Mutating a minibinder against a MarR family regulator

The target is a DNA-binding transcriptional regulator of the MarR family from Nitratireductor, possibly a single domain of the full protein.

Target sequence: MDQRDVKSLERQTALALERLAIKLGQYRPAEARTHRLSNQQIIIMAAIFDRPGCNVKAITEETGMFQSTISRSLEGLIASGHVRRGRSNLDSRMTELHLSETGSDILAAVRNEWRSRVSALLSGLQPADRRAAAAGIELLSKELDLQ

Starting minibinder, 89 residues: MSEADRALLRYLEENYFFINSMDPEDQERFFRAFLRALSSSDPELAKAAARILSEILFDFFGYDDDEIEQLMQNPEEAIEALMEEREER

The predicted pose of the binder on its target:
Amino acid sequence: MDQRDVKSLERQTALALERLAIKLGQYRPAEARTHRLSNQQIIIMAAIFDRPGCNVKAITEETGMFQSTISRSLEGLIASGHVRRGRSNLDSRMTELHLSETGSDILAAVRNEWRSRVSALLSGLQPADRRAAAAGIELLSKELDLQ
Amino acid sequence: MSEADRALLRYLEENYFFINSMDPEDQERFFRAFLRALSSSDPELAKAAARILSEILFDFFGYDDDEIEQLMQNPEEAIEALMEEREER
């Protein structure tokens, strides 16, 4: 590809990613609305699910959220019974966070709804295009993880 | 609603989902645009901006409905509080 073709592809790709990000950012899972859960609460629940027994510092580092936002969101999650707070056996001042059974079920339902939306999106593509789209997303995702 | 007002509303609607990933300069620009929309003489723009601010407070800053109702009595102060929280990161 010559230099003009590379620049054109980069501009087209950047625009496509912008449009996708806007449409995906507008997505509100029905399961989250049913349980009156914010986007930040879903992200926090996912972080806890992936690292049971983690503390607030770990959530801050993983998500980049402001500590005040995490604190308010966690208080709501604990009050609603989706997150349990415990104490470390080694240091009773340390908070350990776990999803409750209901919190785990809600997160699973949210993740299943997302997978169904992705499946529906892909079903509108011819098989070769479906594979190309998935491969392209995987390549970009791996590249973002290295940065 | 004027063409400029529609563009401002579109900017707010399309970008608030990314508020936590904006750099500080972009966040400040976004919040200033928000203040302009909230203070607009066009009641449709001001009302739409207020709805979006309520969603931001709930979805991205963890406030509950009672806290949001209280904050929305003075939206300018709510925006200032959000900007101050970024400095404590």

The site spans a helical stretch of the target around Ile22, the nearby Arg28, a segment from Arg36 to Gln41, and a loop and helix that include Phe66 and Arg72. The binder approaches with helix 1 and the loop after it, helix 3, and parts of helices 4 and 5. All structures and binding outcomes here are computed, and none is measured. Each step mutates the binder and compares the result with the baseline, the best design so far.

Step 1. Phe58Thr with Gly62Trp is predicted to bind worse. Phe58, in helix 3, rests against target Arg36, Leu37 and Ser38, while loop residue Gly62 lies near target Thr69, Arg72 and Ser73. Threonine offers less surface and tryptophan may crowd the loop, but the variant cannot be placed reliably. The starting design remains the baseline.

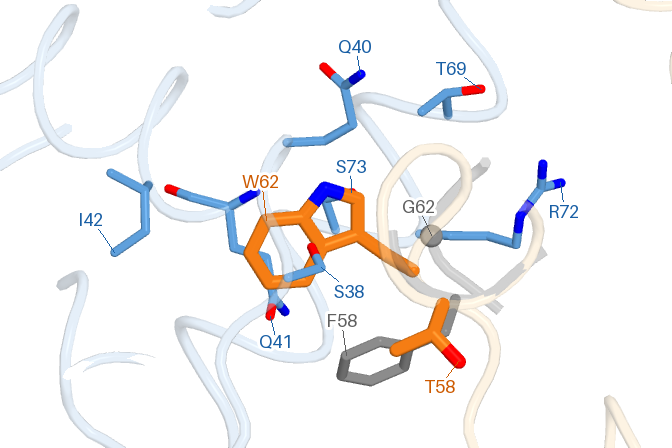
Gly62Trp and Phe58Thr overlaid on the earlier pose near target Ser38, Arg72 and Ser73, with old side chains gray, new ones orange and target residues blue. Dashes in these pictures mark polar contacts in a single prediction; the text counts only contacts that most of the models share.

Step 2. Together, Phe17His, Phe18Ser and Arg89Tyr are predicted to be harmful. The two loop phenylalanines cover target Ala21, Ile22, Gly25 and Gln26, and the terminal Arg89 touches target Phe66 and hydrogen-bonds to the backbone of target Gly64. Smaller, polar replacements for the rings plausibly give up hydrophobic burial, though the variant's position is uncertain. None is kept.

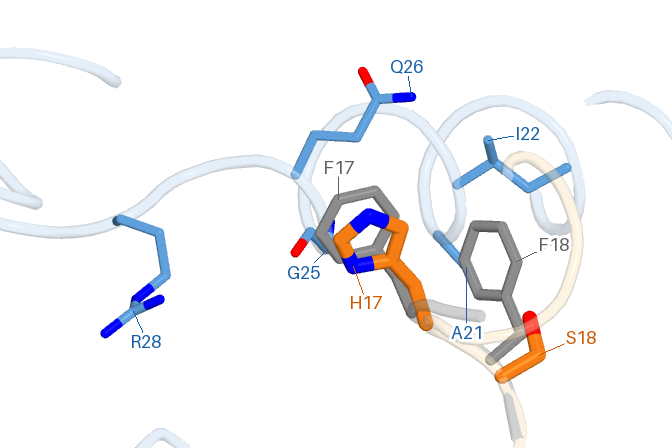
Phe17His and Phe18Ser beside target Ala21, Ile22, Gly25 and Gln26.

Step 3. With Asp59Glu and Tyr63Glu, the design is predicted to bind worse. Asp59, in helix 3, forms a salt bridge with target Arg28 and hydrogen-bonds to the backbone of target Asn39 and Gln40. Loop residue Tyr63 leans on target Arg72. No dependable pose emerges, but a longer side chain may fit poorly at 59, or a ring may be missed at 63. Both are dropped.

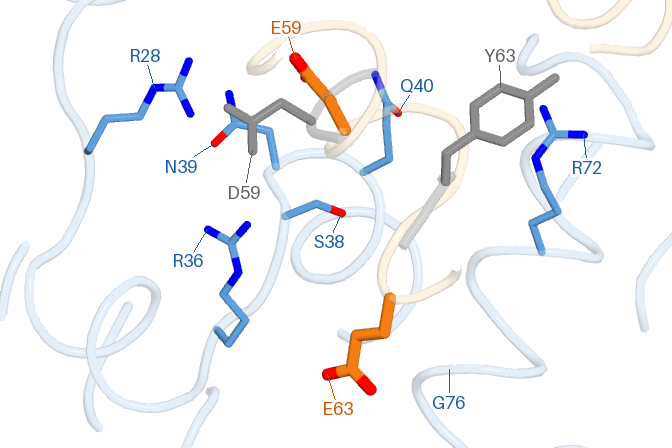
Asp59Glu and Tyr63Glu overlaid on the earlier pose near target Arg28, Asn39 and Arg72.

Step 4. Tyr16Lys with Tyr63Phe is predicted to bind better. Tyr16, in helix 1, only brushes target Arg28, and lysine makes no lasting contact. Phe63 lies against target Arg72 as tyrosine did, so the hydroxyl appears dispensable. The contacts do not explain the gain. This variant becomes the baseline.

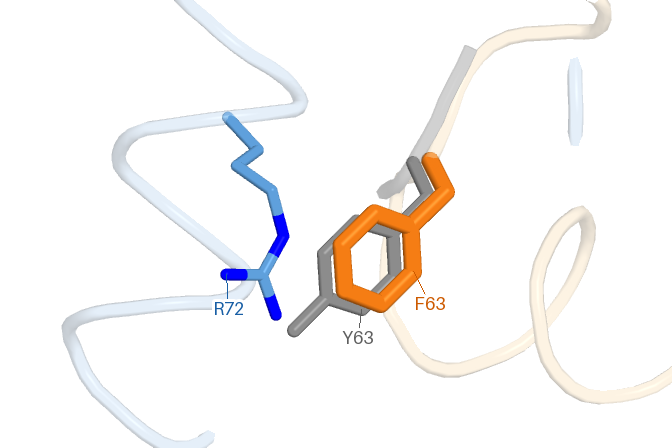
Tyr63Phe next to target Arg72.

Step 5. The pair Asn15Arg and Glu55Asp is predicted to be helpful. Asn15, in helix 1, has no stable partner, whereas the long, positive arginine forms a salt bridge with target Glu18. Neither acid at 55, in helix 3, holds a steady contact here, which makes the new bridge the likelier explanation. Both are carried forward.

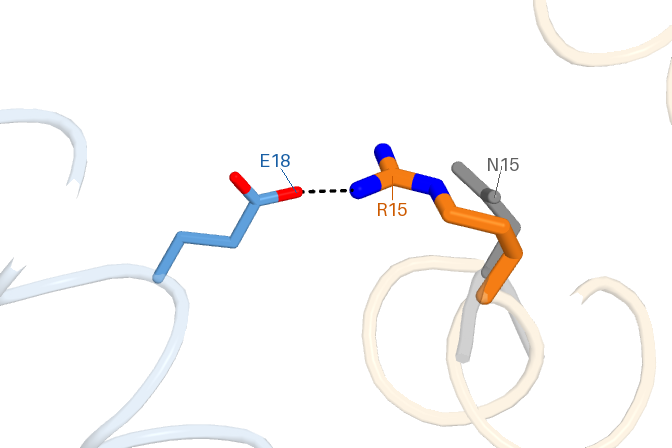
Asn15Arg next to target Glu18.

Step 6. Asp59Asn with Phe60Glu is predicted to bind about as well as the baseline. Neutral Asn59 loses the bridge to target Arg28 but keeps the backbone hydrogen bonds. Phe60, in helix 3, only grazes the target in this baseline, while Glu60 hydrogen-bonds to target Asn39 and Gln40. Binder Phe18 also loses touch with target Glu18. Gains and losses may cancel, and the baseline stands.

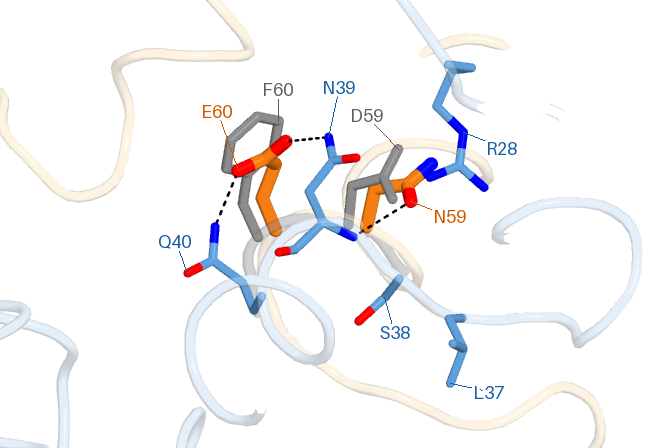
Asp59Asn and Phe60Glu near target Arg28, Asn39 and Gln40.

Step 7. Combining Asp59Asn, Phe60Thr and Phe61Tyr is predicted to be harmful. Asn59 again gives up target Arg28, and this time the backbone bond to target Gln40 goes too. Short Thr60 merely skims the target. Tyr61, in helix 3, keeps its backbone bond to target Arg72 and touches target Phe66, which apparently does not compensate. The variant is discarded.

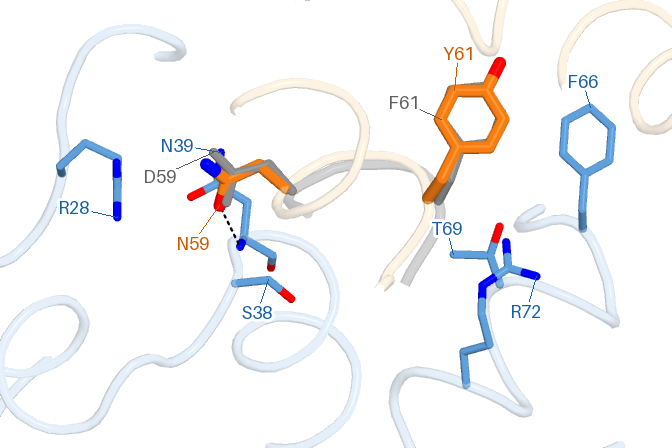
Asp59Asn and Phe61Tyr near target Arg28, Asn39, Phe66 and Arg72.

Step 8. A variant carrying Asp59Ser, Glu67Asp and Glu85Ala is predicted to bind much worse. Serine lacks the charge that pairs Asp59 with target Arg28, and alanine cannot supply the hydrogen bond from Glu85, in helix 5, to target Ser68. Glu67, in helix 4, only edges target Arg72. Lost polar contacts are a plausible cause, but the pose is unresolved. The baseline is unchanged.

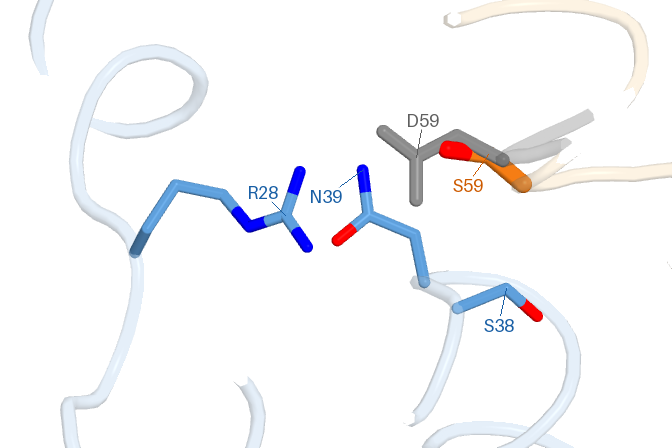
Asp59Ser overlaid on the earlier pose near target Arg28, Ser38 and Asn39.

Step 9. Glu14Asp, Asn20Gln and Phe60Glu together are predicted to be helpful. Asp14, in helix 1, retains contact with target Ile22. Loop residue Asn20 hardly reaches target Gln40, whereas the longer Gln20 settles against target Met65, Phe66 and Thr69, hydrogen-bonding to Thr69 and the Phe66 backbone. Glu60 bonds to target Asn39 and Gln40, now with the Asp59 salt bridge intact. These added polar contacts probably share the credit, and all three mutations enter the baseline.

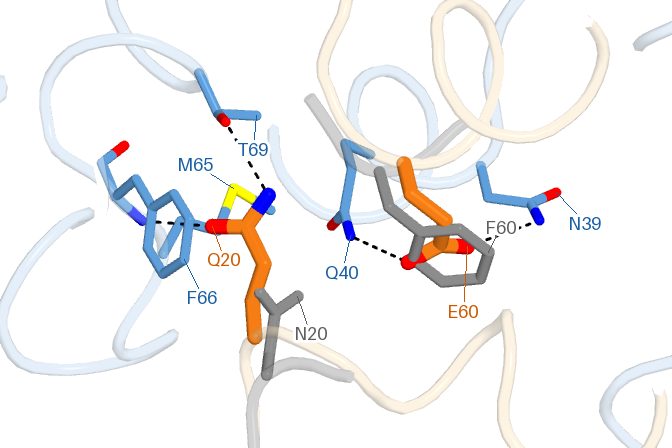
Asn20Gln and Phe60Glu with target Asn39, Gln40, Met65, Phe66 and Thr69.

Step 10. Gly62Ser with Arg86Tyr is predicted to bind far worse. Gly62 sits close to target Thr69, Arg72 and Ser73, and Arg86, in helix 5, rests on target Phe66. Serine reduces loop flexibility and tyrosine removes a charge, but with no trustworthy pose the cause stays open. The pair is set aside.

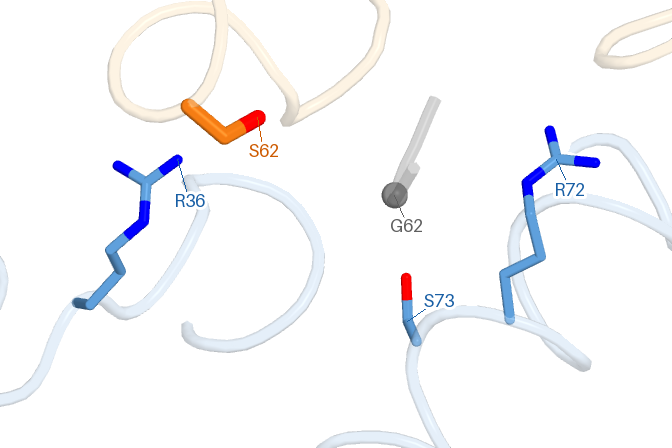
Gly62Ser overlaid on the earlier pose near target Arg36, Arg72 and Ser73.

Step 11. With Gln27Phe and Asp59Asn, the design is predicted to bind better. Phe27, in helix 2, meets target Phe66 more lightly than glutamine did. Asn59 surrenders the bridge to target Arg28 while keeping its bonds to the target's Asn39 and Gln40 backbone. The backbone of binder Glu60 gains a bond to target Gln40, although Gln20 loses some packing. The contacts give no clear reason for the improvement. Both mutations are adopted.

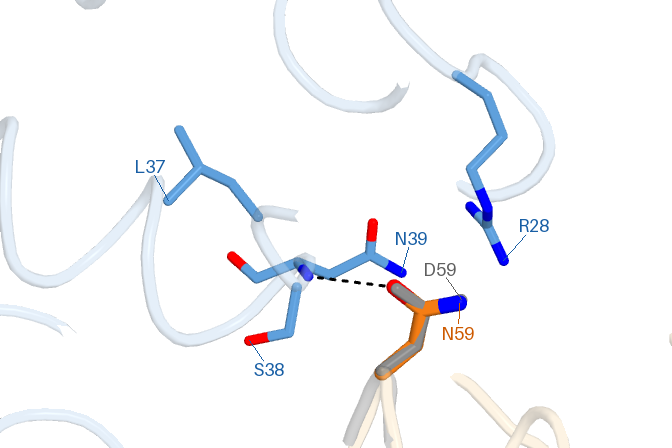
Asp59Asn near target Arg28, Leu37, Ser38 and Asn39.

Step 12. Phe18Tyr, Asp55Lys and Glu60Lys are jointly predicted to be very harmful. In this baseline Asp55 forms a salt bridge with target Arg28, so lysine would put like charges together. Lys60 cannot accept hydrogen bonds from target Asn39 and Gln40 as glutamate can, and Tyr18 brings a hydroxyl toward nonpolar target Ala21 and Ile22. These are inferences, since the variant has no reliable placement. None is retained.

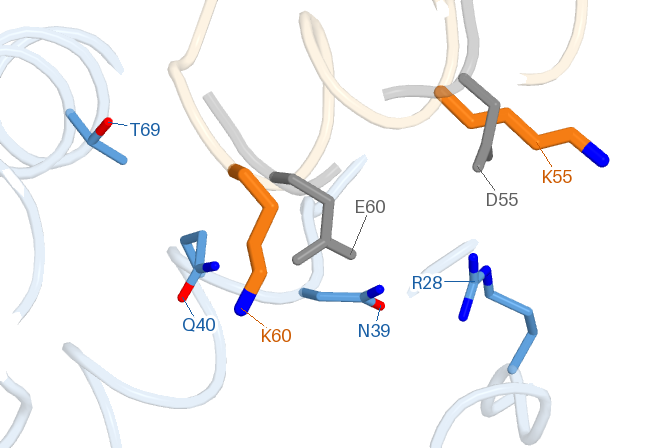
Glu60Lys and Asp55Lys overlaid on the earlier pose near target Arg28, Asn39 and Gln40.

Step 13. Asp55Ala with Asp65Ile is predicted to bind much worse. Asp55 pairs with target Arg28, and Asp65, in helix 4, with target Arg36. Neither nonpolar replacement holds any lasting contact. Binder Phe27 and Glu85 gain packing against target Phe66, but the lost salt bridges probably matter more. Both aspartates stay.

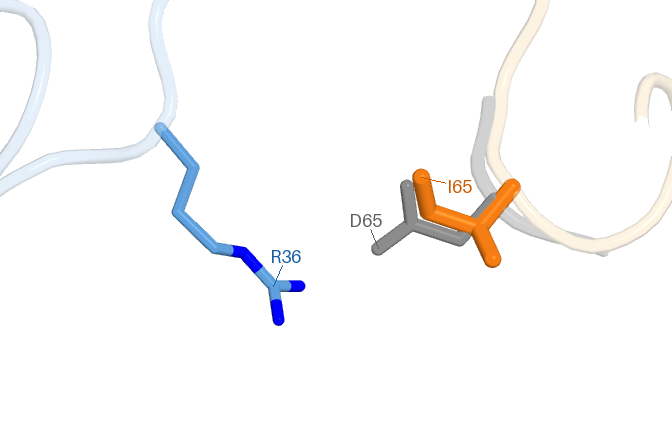
Asp65Ile next to target Arg36.

Step 14. For Phe18Glu with Glu60Arg, the prediction is far worse binding. The first puts a charge where a ring covered target Ala21 and Ile22. The second replaces the hydrogen-bond acceptor facing target Asn39 and Gln40 with a bulky cation. As in step 12, the pose is uncertain and both positions change, so neither can be singled out. The baseline holds.

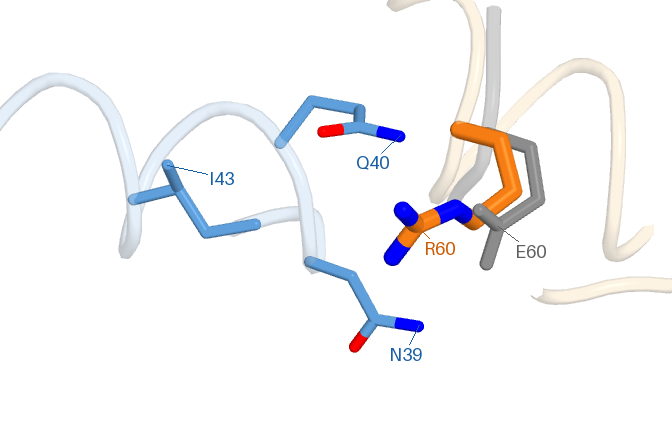
Glu60Arg overlaid on the earlier pose near target Asn39, Gln40 and Ile43.

Step 15. Arg15Asn, Asn59Asp and Asp65Glu in combination are predicted to be harmful. Asn15 loses the bridge to target Glu18, Asp59 regains one to target Arg28, and Glu65 preserves the one to target Arg36. The backbone bond from binder Glu60 to target Gln40 also disappears. The result fits a useful role for Arg15, as in step 5, without isolating it. These mutations are dropped.

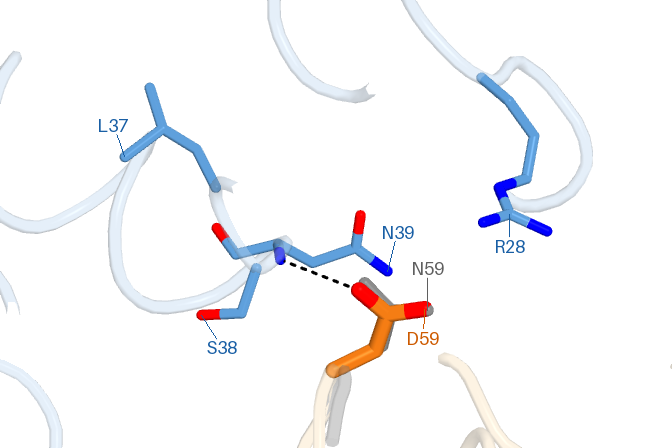
Asn59Asp near target Arg28, Leu37, Ser38 and Asn39.

Step 16. The set Asn59Asp, Glu60Leu and Phe63Tyr is predicted to bind far worse. Asp59 again bridges to target Arg28, and Tyr63 still lies on target Arg72. Leucine, however, only brushes the target and forfeits the hydrogen bonds to target Asn39 and Gln40, while binder Gln20 loses its bond to target Thr69. Those losses are the likeliest cause, and the baseline remains.

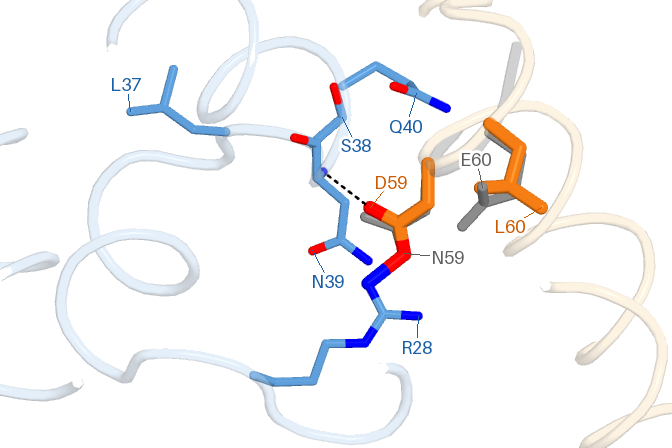
Asn59Asp and Glu60Leu near target Arg28, Asn39 and Gln40.

Step 17. Gly62Ser, Leu71Met and Arg86Tyr together are predicted to bind better. Where glycine hardly made contact, Ser62 hydrogen-bonds to target Ser38 and Ser73 and nestles against target Arg72. Tyr86 takes over the contact with target Phe66, which binder Phe27 now meets more fully. Position 71, in helix 4, has no steady target contact with either residue. Ser62 and Tyr86 fared badly in step 10, so their predicted value seems to depend on Met71, on the mutations from step 11, or both. All three are kept.

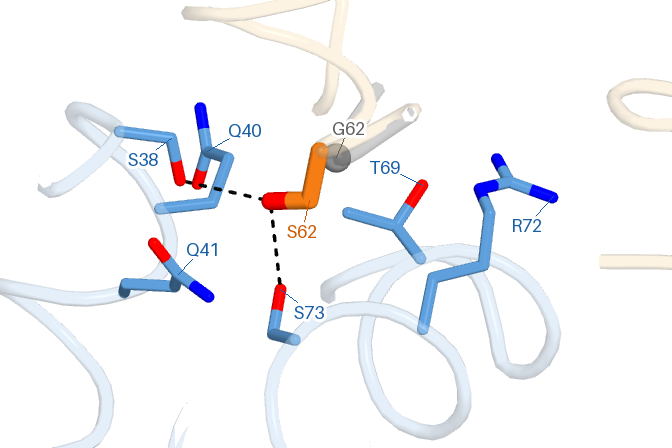
Gly62Ser among target Ser38, Arg72 and Ser73.

The design from step 17 is the best overall. It is predicted to bind far better than the start, with a confidently modelled interface.

Final sequence: MSEADRALLRYLEDRKFFIQSMDPEDFERFFRAFLRALSSSDPELAKAAARILSDILFNEFSFDDDEIEQMMQNPEEAIEALMEEYEER

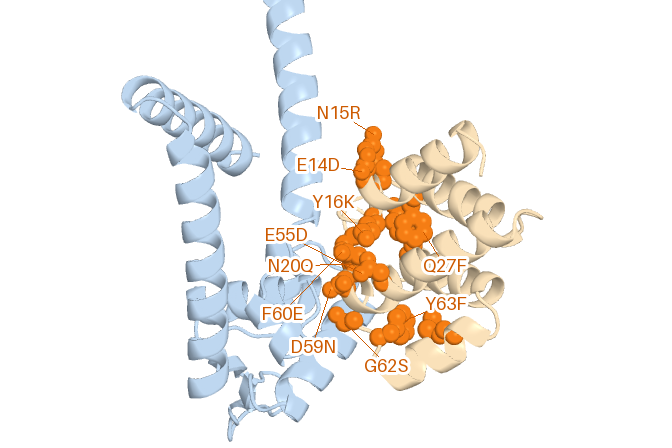
The final complex, with the target pale blue, the binder pale orange and side chains that differ from the start as orange spheres.

The predictions favor a polar center on the binder: Asn59 against the backbone of target Asn39 and Gln40, Glu60 bonding to those same residues, and, in the final context, a small serine at 62 reaching target Ser38 and Ser73. Gln20 adds hydrogen bonds at target Phe66 and Thr69. Around this center they favor complementary charges, with Arg15 facing target Glu18, Asp65 facing target Arg36 and Glu85 facing target Arg72. An acid at 55 also seems worth keeping, although its bridge to target Arg28 appears in only some models.

Aromatic side chains supply much of the modelled packing: Phe17 and Phe18 on the target helix from Ala21 to Gln26, Phe58 on target Arg36 to Ser38, Phe63 on target Arg72, and Phe27, Phe61 and Tyr86 around target Phe66.

The predictions disfavor polar replacements for the rings at 17, 18 and 58, a positive charge or leucine at 60, tryptophan at 62, and removing the acids at 55 and 65. Every mutation was tested alongside others, so these preferences are inferences, and the same mutation can fare differently on a different baseline.